Side-chain swaps in a nanobody against a DUF1320 domain-containing protein

The target, a DUF1320 domain-containing protein: MTYATLPMLVKRFGEQTLIQLTDRADPPAGEIDGSIVDQELGNTDAVINGYVGNRYRLPLNPLPDMVADLALSIAIYKLHVFAPDQKIKDDYERALKTLKDISDGVAKLDAAGVEPASSGANGVRFIDRERPLTPENLHGFI

The starting nanobody, numbered sequentially along its chain: QVQLQESGGGLVQPGGSLRLSCAASGTSRVIDLDGWYRQAPGKERELVASIRFSGVANYAESVEGRFTISRDNVKNTLYLQMNSLKPEDTAMYYCRDKFSDSWGQGTQVTVSS

Computed backbone of the complex, before any changes:
């Protein structure tokens, strides 16, 4: 699942900023290193999936715009090999807080039309008396 | 996965002009349409023009002054304006996504009377 892309990063933060964050050549190439961006966007996708996947079916469909915004805030922070300015740090922390709230059920993505994760696929609702949290599995108490 | 579609080729007389377009579609974190290449029959594929995200362009010596490369990062589209075409420019023209090293199917440019 791809939540954010390089064109989105360039539109939000500017090409020169991305060159400064990613051009690690000696001498400098004067261009964005797409392999560094791809790696950090992939890491960002994994972070987001780790938070939302316990509450929502992956891949998210449709992809909510707010999740794309969170991805941009996370990715630009992760691209810094030095201390970022305060706004980038604050937006990163706020994005993680939002993802935590989604994971805990304090905030919802359902206004974006996404499907909740299927619960109990590994046995909480059994049709055939495997060990679930149903009354059939409790019959040995009596 | 990225799909590339070249267009704008055709048959033109010497001295004529064509404008090639390359559109990228599909899902990818990084799309970087960085150049136009061409391949004449019996020859190796060669770089015609390249362009960075910054807009800095470079041209093969054989086309400098006649061709202009440009890119639209919002539309993920690459263009090649070809002026003063010569029979030597006859080839299949390809665009490339630098990141995936993917090519389109090409668009034929033929310059003859």
């Amino acid at each position: 699942m791809t939540y954010a892309t390089l064109p989105m990063l360039v539109k939000r933060f500017g090409e020169q900023t991305l060159i400064q964050l990613t051009d690690r050549a000696d001498p400098p190439a004067g261009e964005i290193d797409g392999s560094i961006v791809d790696q950090e966007l992939g890491n960002t996708d994994a972070v987001i999936n780790g938070y939302v996947g316990n509450r929502y079916r992956l891949p998210l469909n449709p992809l909510p715009d707010m999740v794309a915004d969170l991805a941009l805030s996370i990715a630009i922070y992760k691209l810094h090999v030095f201390a970022p300015d305060q706004k980038i740090k604050d937006d990163y922390e706020r994005a993680l807080k939002t993802l935590k709230d989604i994971s805990d059920g304090v905030a919802k993505l359902d206004a974006a039309g996404v499907e909740p994760a299927s619960s109990g696929a590994n046995g909480v609702r059994f049709i055939d008396r495997e060990r679930p949290l149903t009354p059939e599995n409790l019959h040995g108490f009596i | 996965q990225v799909q590339l579609q070249e267009s704008g080729g055709g048959l033109v007389q010497p001295g004529g002009s064509l404008r090639l377009s390359c559109a990228a579609s599909g899902t990818s974190r990084v799309i970087d349409l960085d150049g136009w290449y061409r391949q004449a029959p019996g020859k190796e594929r060669e770089l015609v023009a390249s362009i960075r995200f910054s807009g800095v362009a470079n041209y093969a010596e054989s086309v400098e002054g006649r061709f202009t490369i440009s890119r639209d990062n919002v539309k993920n589209t690459l263009y090649l304006q070809m002026n003063s075409l010569k029979p030597e420019d006859t080839a299949m023209y390809y665009c490339r996504d630098k990141f995936s090293d993917s090519w389109g199917q090409g668009t034929q440019v033929t310059v003859s009377s």

All structures and binding outcomes here are computational predictions, and none has been measured.

Q: What does Val30Ser, in the nanobody's CDR1 loop, do?

A: The mutant ranks worse. Val30 rests against Leu6, Val37 and Asp38 on the target's helices, and with serine the model finds no reliable placement. A small, polar side chain probably covers this largely hydrophobic patch poorly.

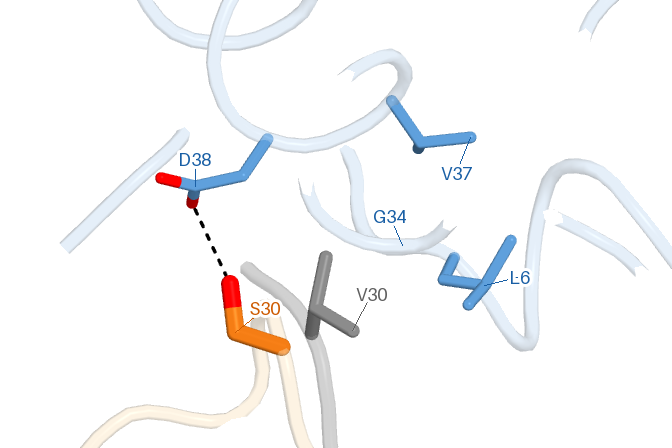
Val30Ser near target Leu6, Val37 and Asp38, with the old side chain gray, the new one orange and target residues blue. In every panel, a dashed line is a polar contact in that particular model; only those that persist from model to model count as bonds in the text.

Q: How about Ser54Asn in CDR2, with Lys98His and Phe99Tyr in CDR3?

A: Binding is less likely, by the model. In the parent sequence, Ser54 makes a backbone hydrogen bond to target Glu15, Lys98 forms a salt bridge with target Glu31, and Phe99 lies against target Gly34. The mutant's position is uncertain. Mostly neutral histidine may forfeit the salt bridge, but any of the swaps could be responsible.

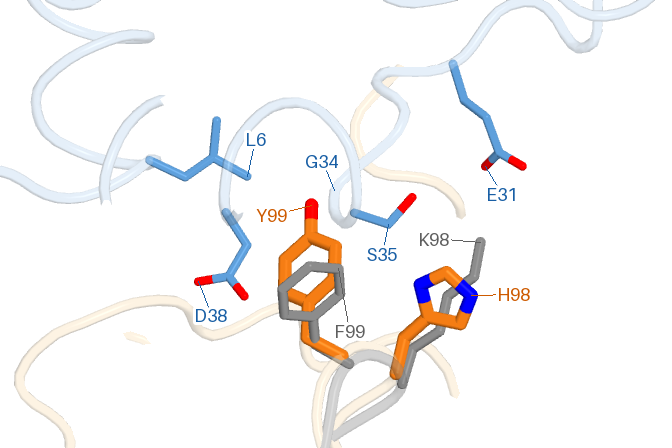
Phe99Tyr and Lys98His overlaid on the parent's pose, near target Glu31 and Gly34.

Q: What follows from Arg29Ser in CDR1?

A: It ranks worse. Arg29 forms salt bridges with the target's Asp38 and Asp45, lies against its Thr2, Leu41 and Gly42, and shares a backbone hydrogen bond with its Leu6. Serine has neither the charge nor the reach, which may be why no convincing complex emerges.

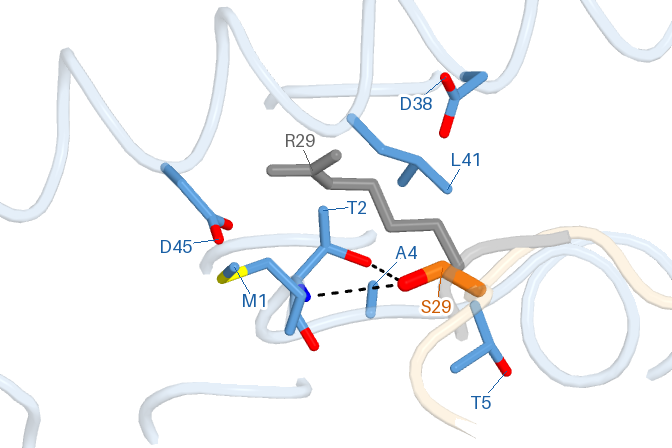
Arg29Ser near target Thr2, Asp38, Leu41 and Asp45.

Q: How do Val30Gln and Phe99Asn fare together?

A: The pair ranks worse, with no dependable pose. Polar amides replace the hydrophobic groups covering target Leu6, Gly34, Val37 and Asp38. Burying an amide without hydrogen-bond partners is costly, a plausible problem at either position.

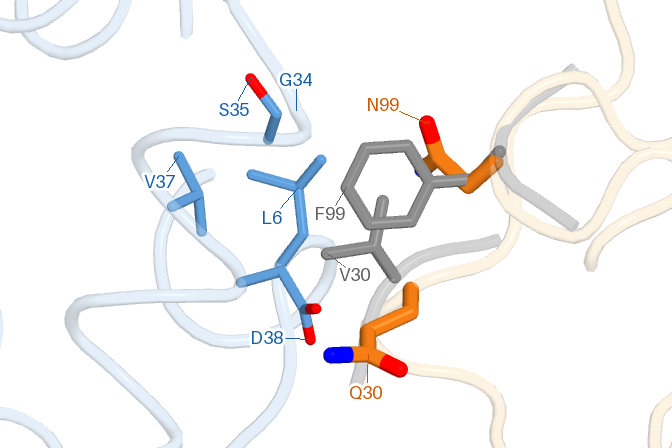
Val30Gln and Phe99Asn overlaid on the parent's pose, near target Leu6, Gly34 and Val37.

Q: And Arg52Tyr in CDR2, combined with Phe99Gln?

A: By the model, this mutant is less likely to bind. Arg52 only grazes target Gly30 and Glu31, while Phe99 covers target Gly34. The mutant cannot be placed with confidence, perhaps through loss of the ring at 99 or of a positive charge near an acidic loop.

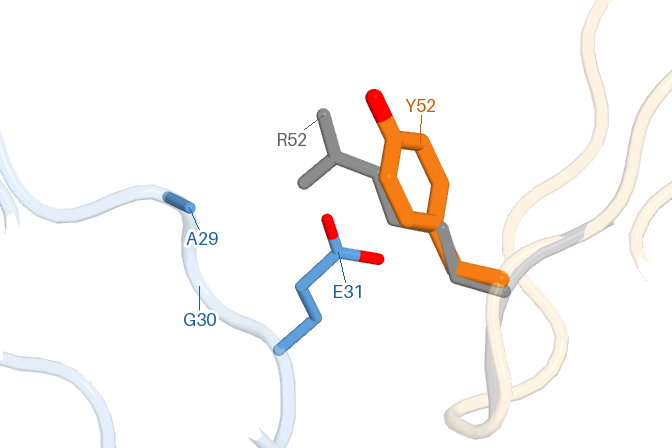
Arg52Tyr overlaid on the parent's pose, beside target Ala29, Gly30 and Glu31.

Q: What happens with Ser28Leu in CDR1?

A: It ranks better and becomes the parent sequence. Serine brushes target Thr2 and Thr5, and leucine brushes only Thr5, so its own contacts do not explain the gain. Nearby, binder Ile31 now meets target Pro7, and binder Arg29 trades packing against target Gly42 for packing against Asp38. Leucine may act by changing how the loop sits.

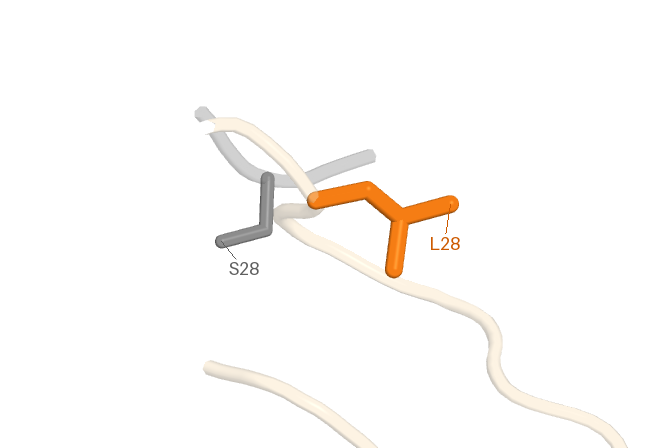
Ser28Leu, with no target residue near enough to draw.

Q: Where do Arg29His, Val30Arg and Ser54Gly lead?

A: This mutant ranks far worse and has no clear pose. Histidine is unlikely to keep Arg29's salt bridges to target Asp38 and Asp45, and arginine may crowd Val30's place by target Leu6 and Val37. Ser54 only skims target Glu15 in this parent. The three effects cannot be separated.

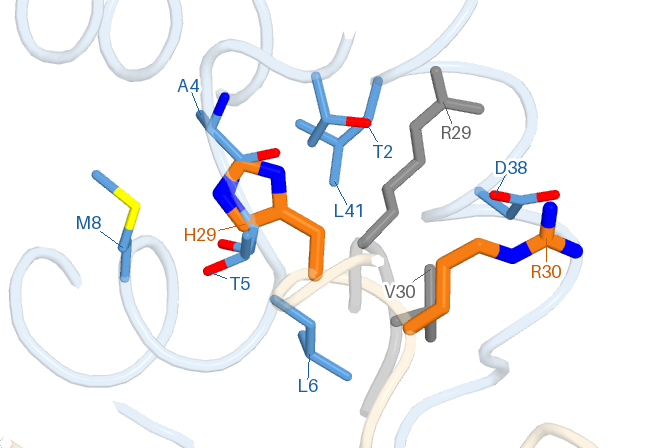
Arg29His and Val30Arg overlaid on the parent's pose, near target Leu6, Asp38 and Leu41.

Q: What of Val30Thr, with Phe53Met and Val56Asn in CDR2?

A: The model finds binding more likely, and all three swaps carry forward. Thr30 keeps valine's contacts with target Val37 and Asp38 but drops Leu6 and Gly34. Met53 keeps phenylalanine's contacts with target Leu6, Pro7 and Val10 but drops Glu15 and Ile32. Position 56 has no lasting contact before or after. Threonine, unlike serine, glutamine or arginine, preserves valine's branched shape, and flexible methionine suits a hydrophobic surface. That may explain why they are tolerated, but the contacts do not account for the gain.

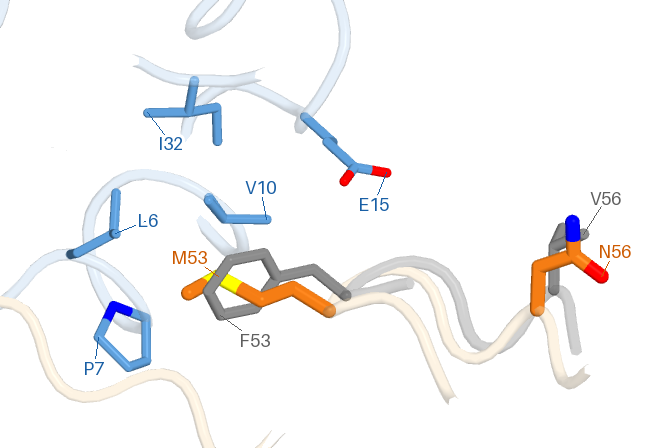
Phe53Met and Val56Asn, shown with target Leu6, Pro7, Val10, Glu15 and Ile32.

Q: How does the pairing of Leu28Val and Phe99Ala turn out?

A: It ranks far worse. Leu28 hardly reaches target Thr5, whereas Phe99 sits on target Gly34, and the mutant has no trustworthy placement. Glycine leaves backbone exposed for a ring to cover, which alanine probably cannot do. Valine at 28 may also disturb CDR1.

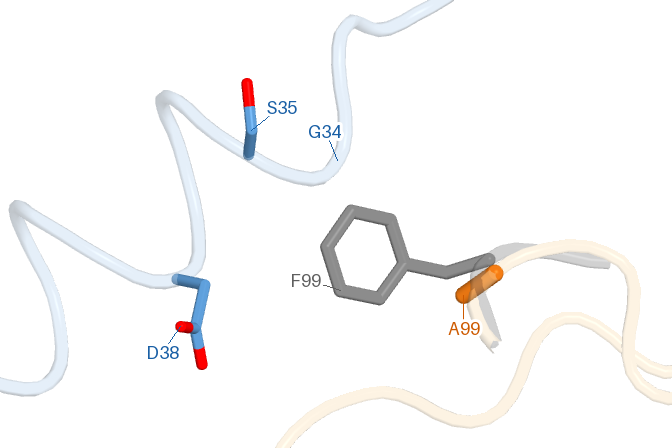
Phe99Ala overlaid on the parent's pose, near target Gly34, Ser35 and Asp38.

Q: What if Arg52Glu accompanies Phe99Thr?

A: Binding becomes far less likely, by the model. In this parent, Arg52 lies against target Glu15 and forms a salt bridge with it. Glutamate would be expected to repel that partner, while threonine offers less cover for target Gly34. Either could explain why the mutant's pose is unresolved.

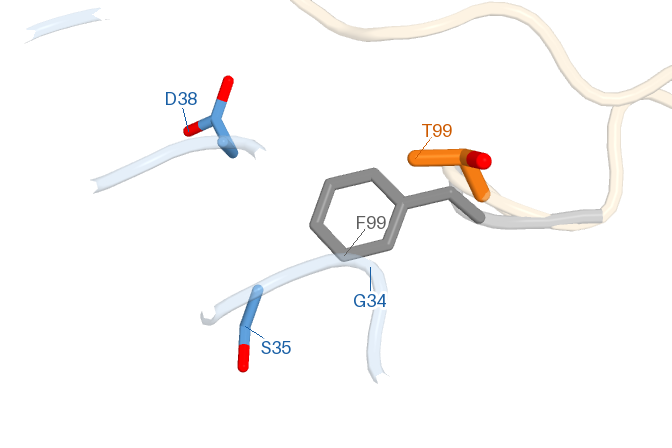
Phe99Thr overlaid on the parent's pose, near target Gly34, Ser35 and Asp38.

Q: What does Arg29Ile do on its own?

A: The mutant ranks far worse. The salt bridges to target Asp38 and Asp45 vanish, and the nanobody adopts a different pose, with Ile29 against target Leu96 and Lys97. Hydrophobic bulk alone seems unable to hold the original arrangement.

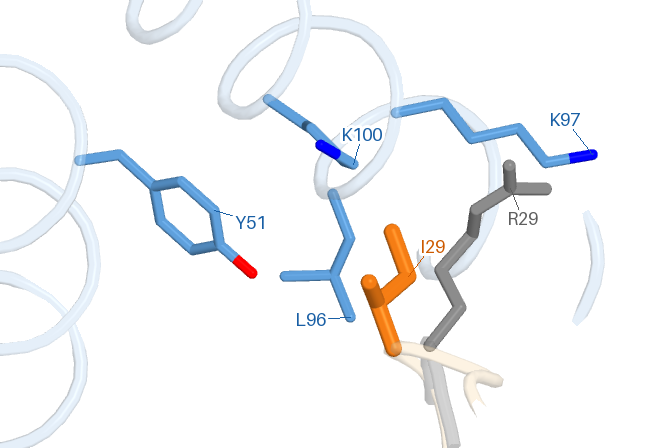
Arg29Ile near target Leu96 and Lys97, with the parent overlaid on the new pose.

Q: How about Asp32Tyr in CDR1 with Ala57Thr in CDR2?

A: Together they rank better, giving a new parent sequence. Asp32 has no stable target contact, Tyr32 just reaches target Glu15, and position 57 makes no steady contact either way. Binder Met53 and Ser54 now also press against Glu15, with Ser54 adding a backbone hydrogen bond. Removing a negative charge may ease the approach to this glutamate, though neither swap is tested alone.

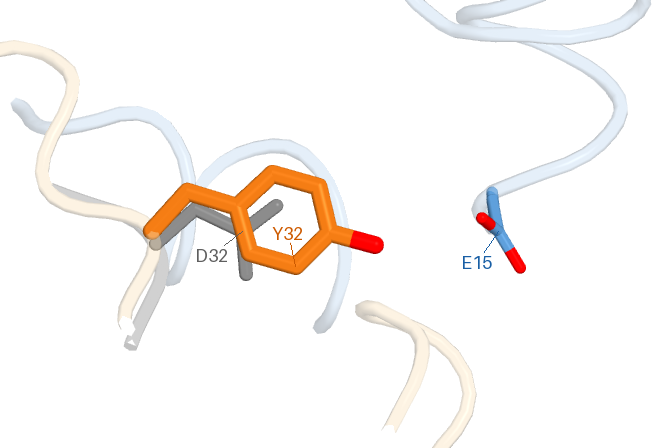
Asp32Tyr beside target Glu15.

Q: What is the effect of Arg29Gly?

A: By the model, the mutant is far less likely to bind, and its position is poorly defined. Glycine could in principle keep the backbone hydrogen bond to target Leu6, but has no side chain for target Thr2, Asp38, Leu41 or Asp45. As with serine and isoleucine, the missing long, positive side chain is the probable cause.

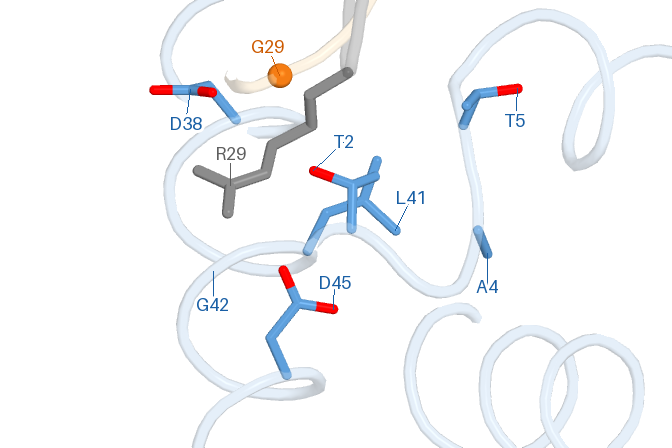
Arg29Gly overlaid on the parent's pose, near target Thr2, Asp38, Leu41 and Asp45.

Q: What comes of Ile31Tyr, Tyr32Asn and Ser54Gly?

A: The combination ranks far worse and yields no reliable complex. In the parent, Ile31 meets target Pro7, while Tyr32 grazes target Glu15 and Ser54 hydrogen-bonds to it. Tyrosine may be too bulky at 31, and glycine removes a hydroxyl suited to a carboxylate, but the blame cannot be assigned.

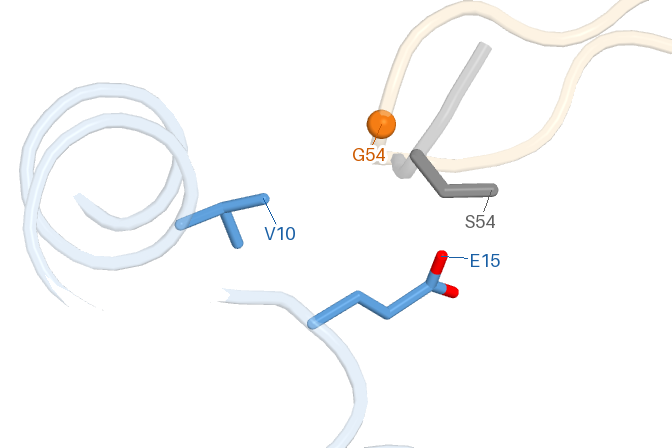
Ser54Gly near target Val10 and Glu15.

Q: How does Met53Arg compare with the parent sequence?

A: It ranks far worse. Met53 spreads across target Leu6, Pro7, Val10 and Glu15, and with arginine the model cannot settle on a pose. Despite the nearby glutamate, this patch accepts phenylalanine and methionine, so it probably disfavors a buried charge.

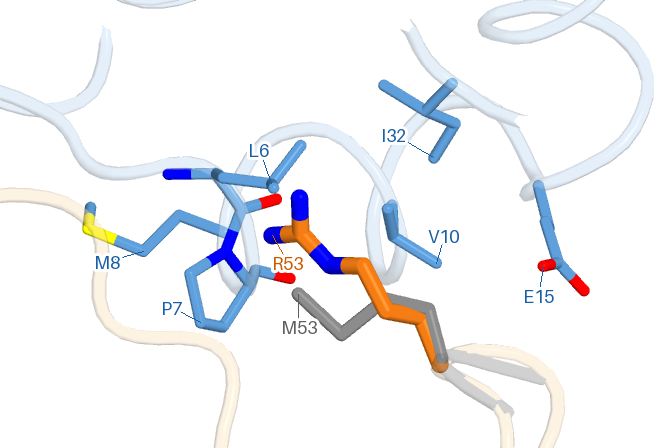
Met53Arg overlaid on the parent's pose, near target Leu6, Pro7, Val10 and Glu15.

The best design overall carries Ser28Leu, Val30Thr, Asp32Tyr, Phe53Met, Val56Asn and Ala57Thr. It ranks far better than the start, and its predicted interface is moderately confident.

Its sequence: QVQLQESGGGLVQPGGSLRLSCAASGTLRTIYLDGWYRQAPGKERELVASIRMSGNTNYAESVEGRFTISRDNVKNTLYLQMNSLKPEDTAMYYCRDKFSDSWGQGTQVTVSS

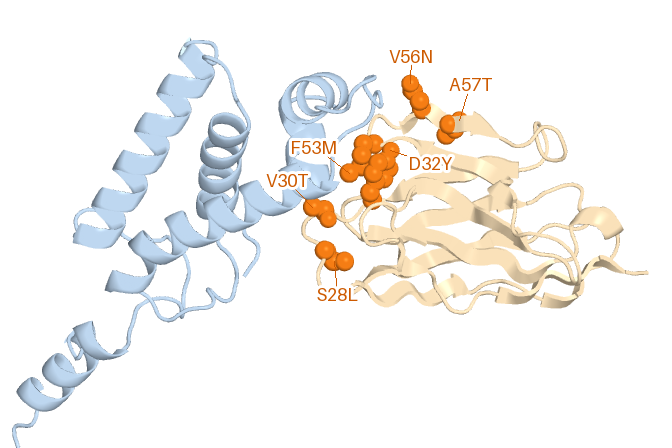
The final complex, with the target pale blue, the nanobody pale orange and the changed side chains as orange spheres.

For this target, the predictions favor positive charges facing its acidic residues, around a hydrophobic patch centered on its Leu6. The clearest preference is for binder Arg29, spanning target Asp38 and Asp45. Binder Arg52 and Ser54 engage target Glu15, and binder Lys98 pairs with target Glu31, though these three are only swapped in combinations.

For packing, the predictions favor compact, branched valine or threonine at binder position 30 and a sizeable nonpolar side chain at 53. With less direct support, they favor keeping Ile31 on target Pro7 and Phe99 on target Leu6, Ile32 and Gly34. Binder Leu28, and possibly Tyr32, appear to help indirectly. The predictions argue against replacing Arg29, shrinking position 30 to serine or putting arginine at 53, and more tentatively against an acid at 52 or losing the ring at 99.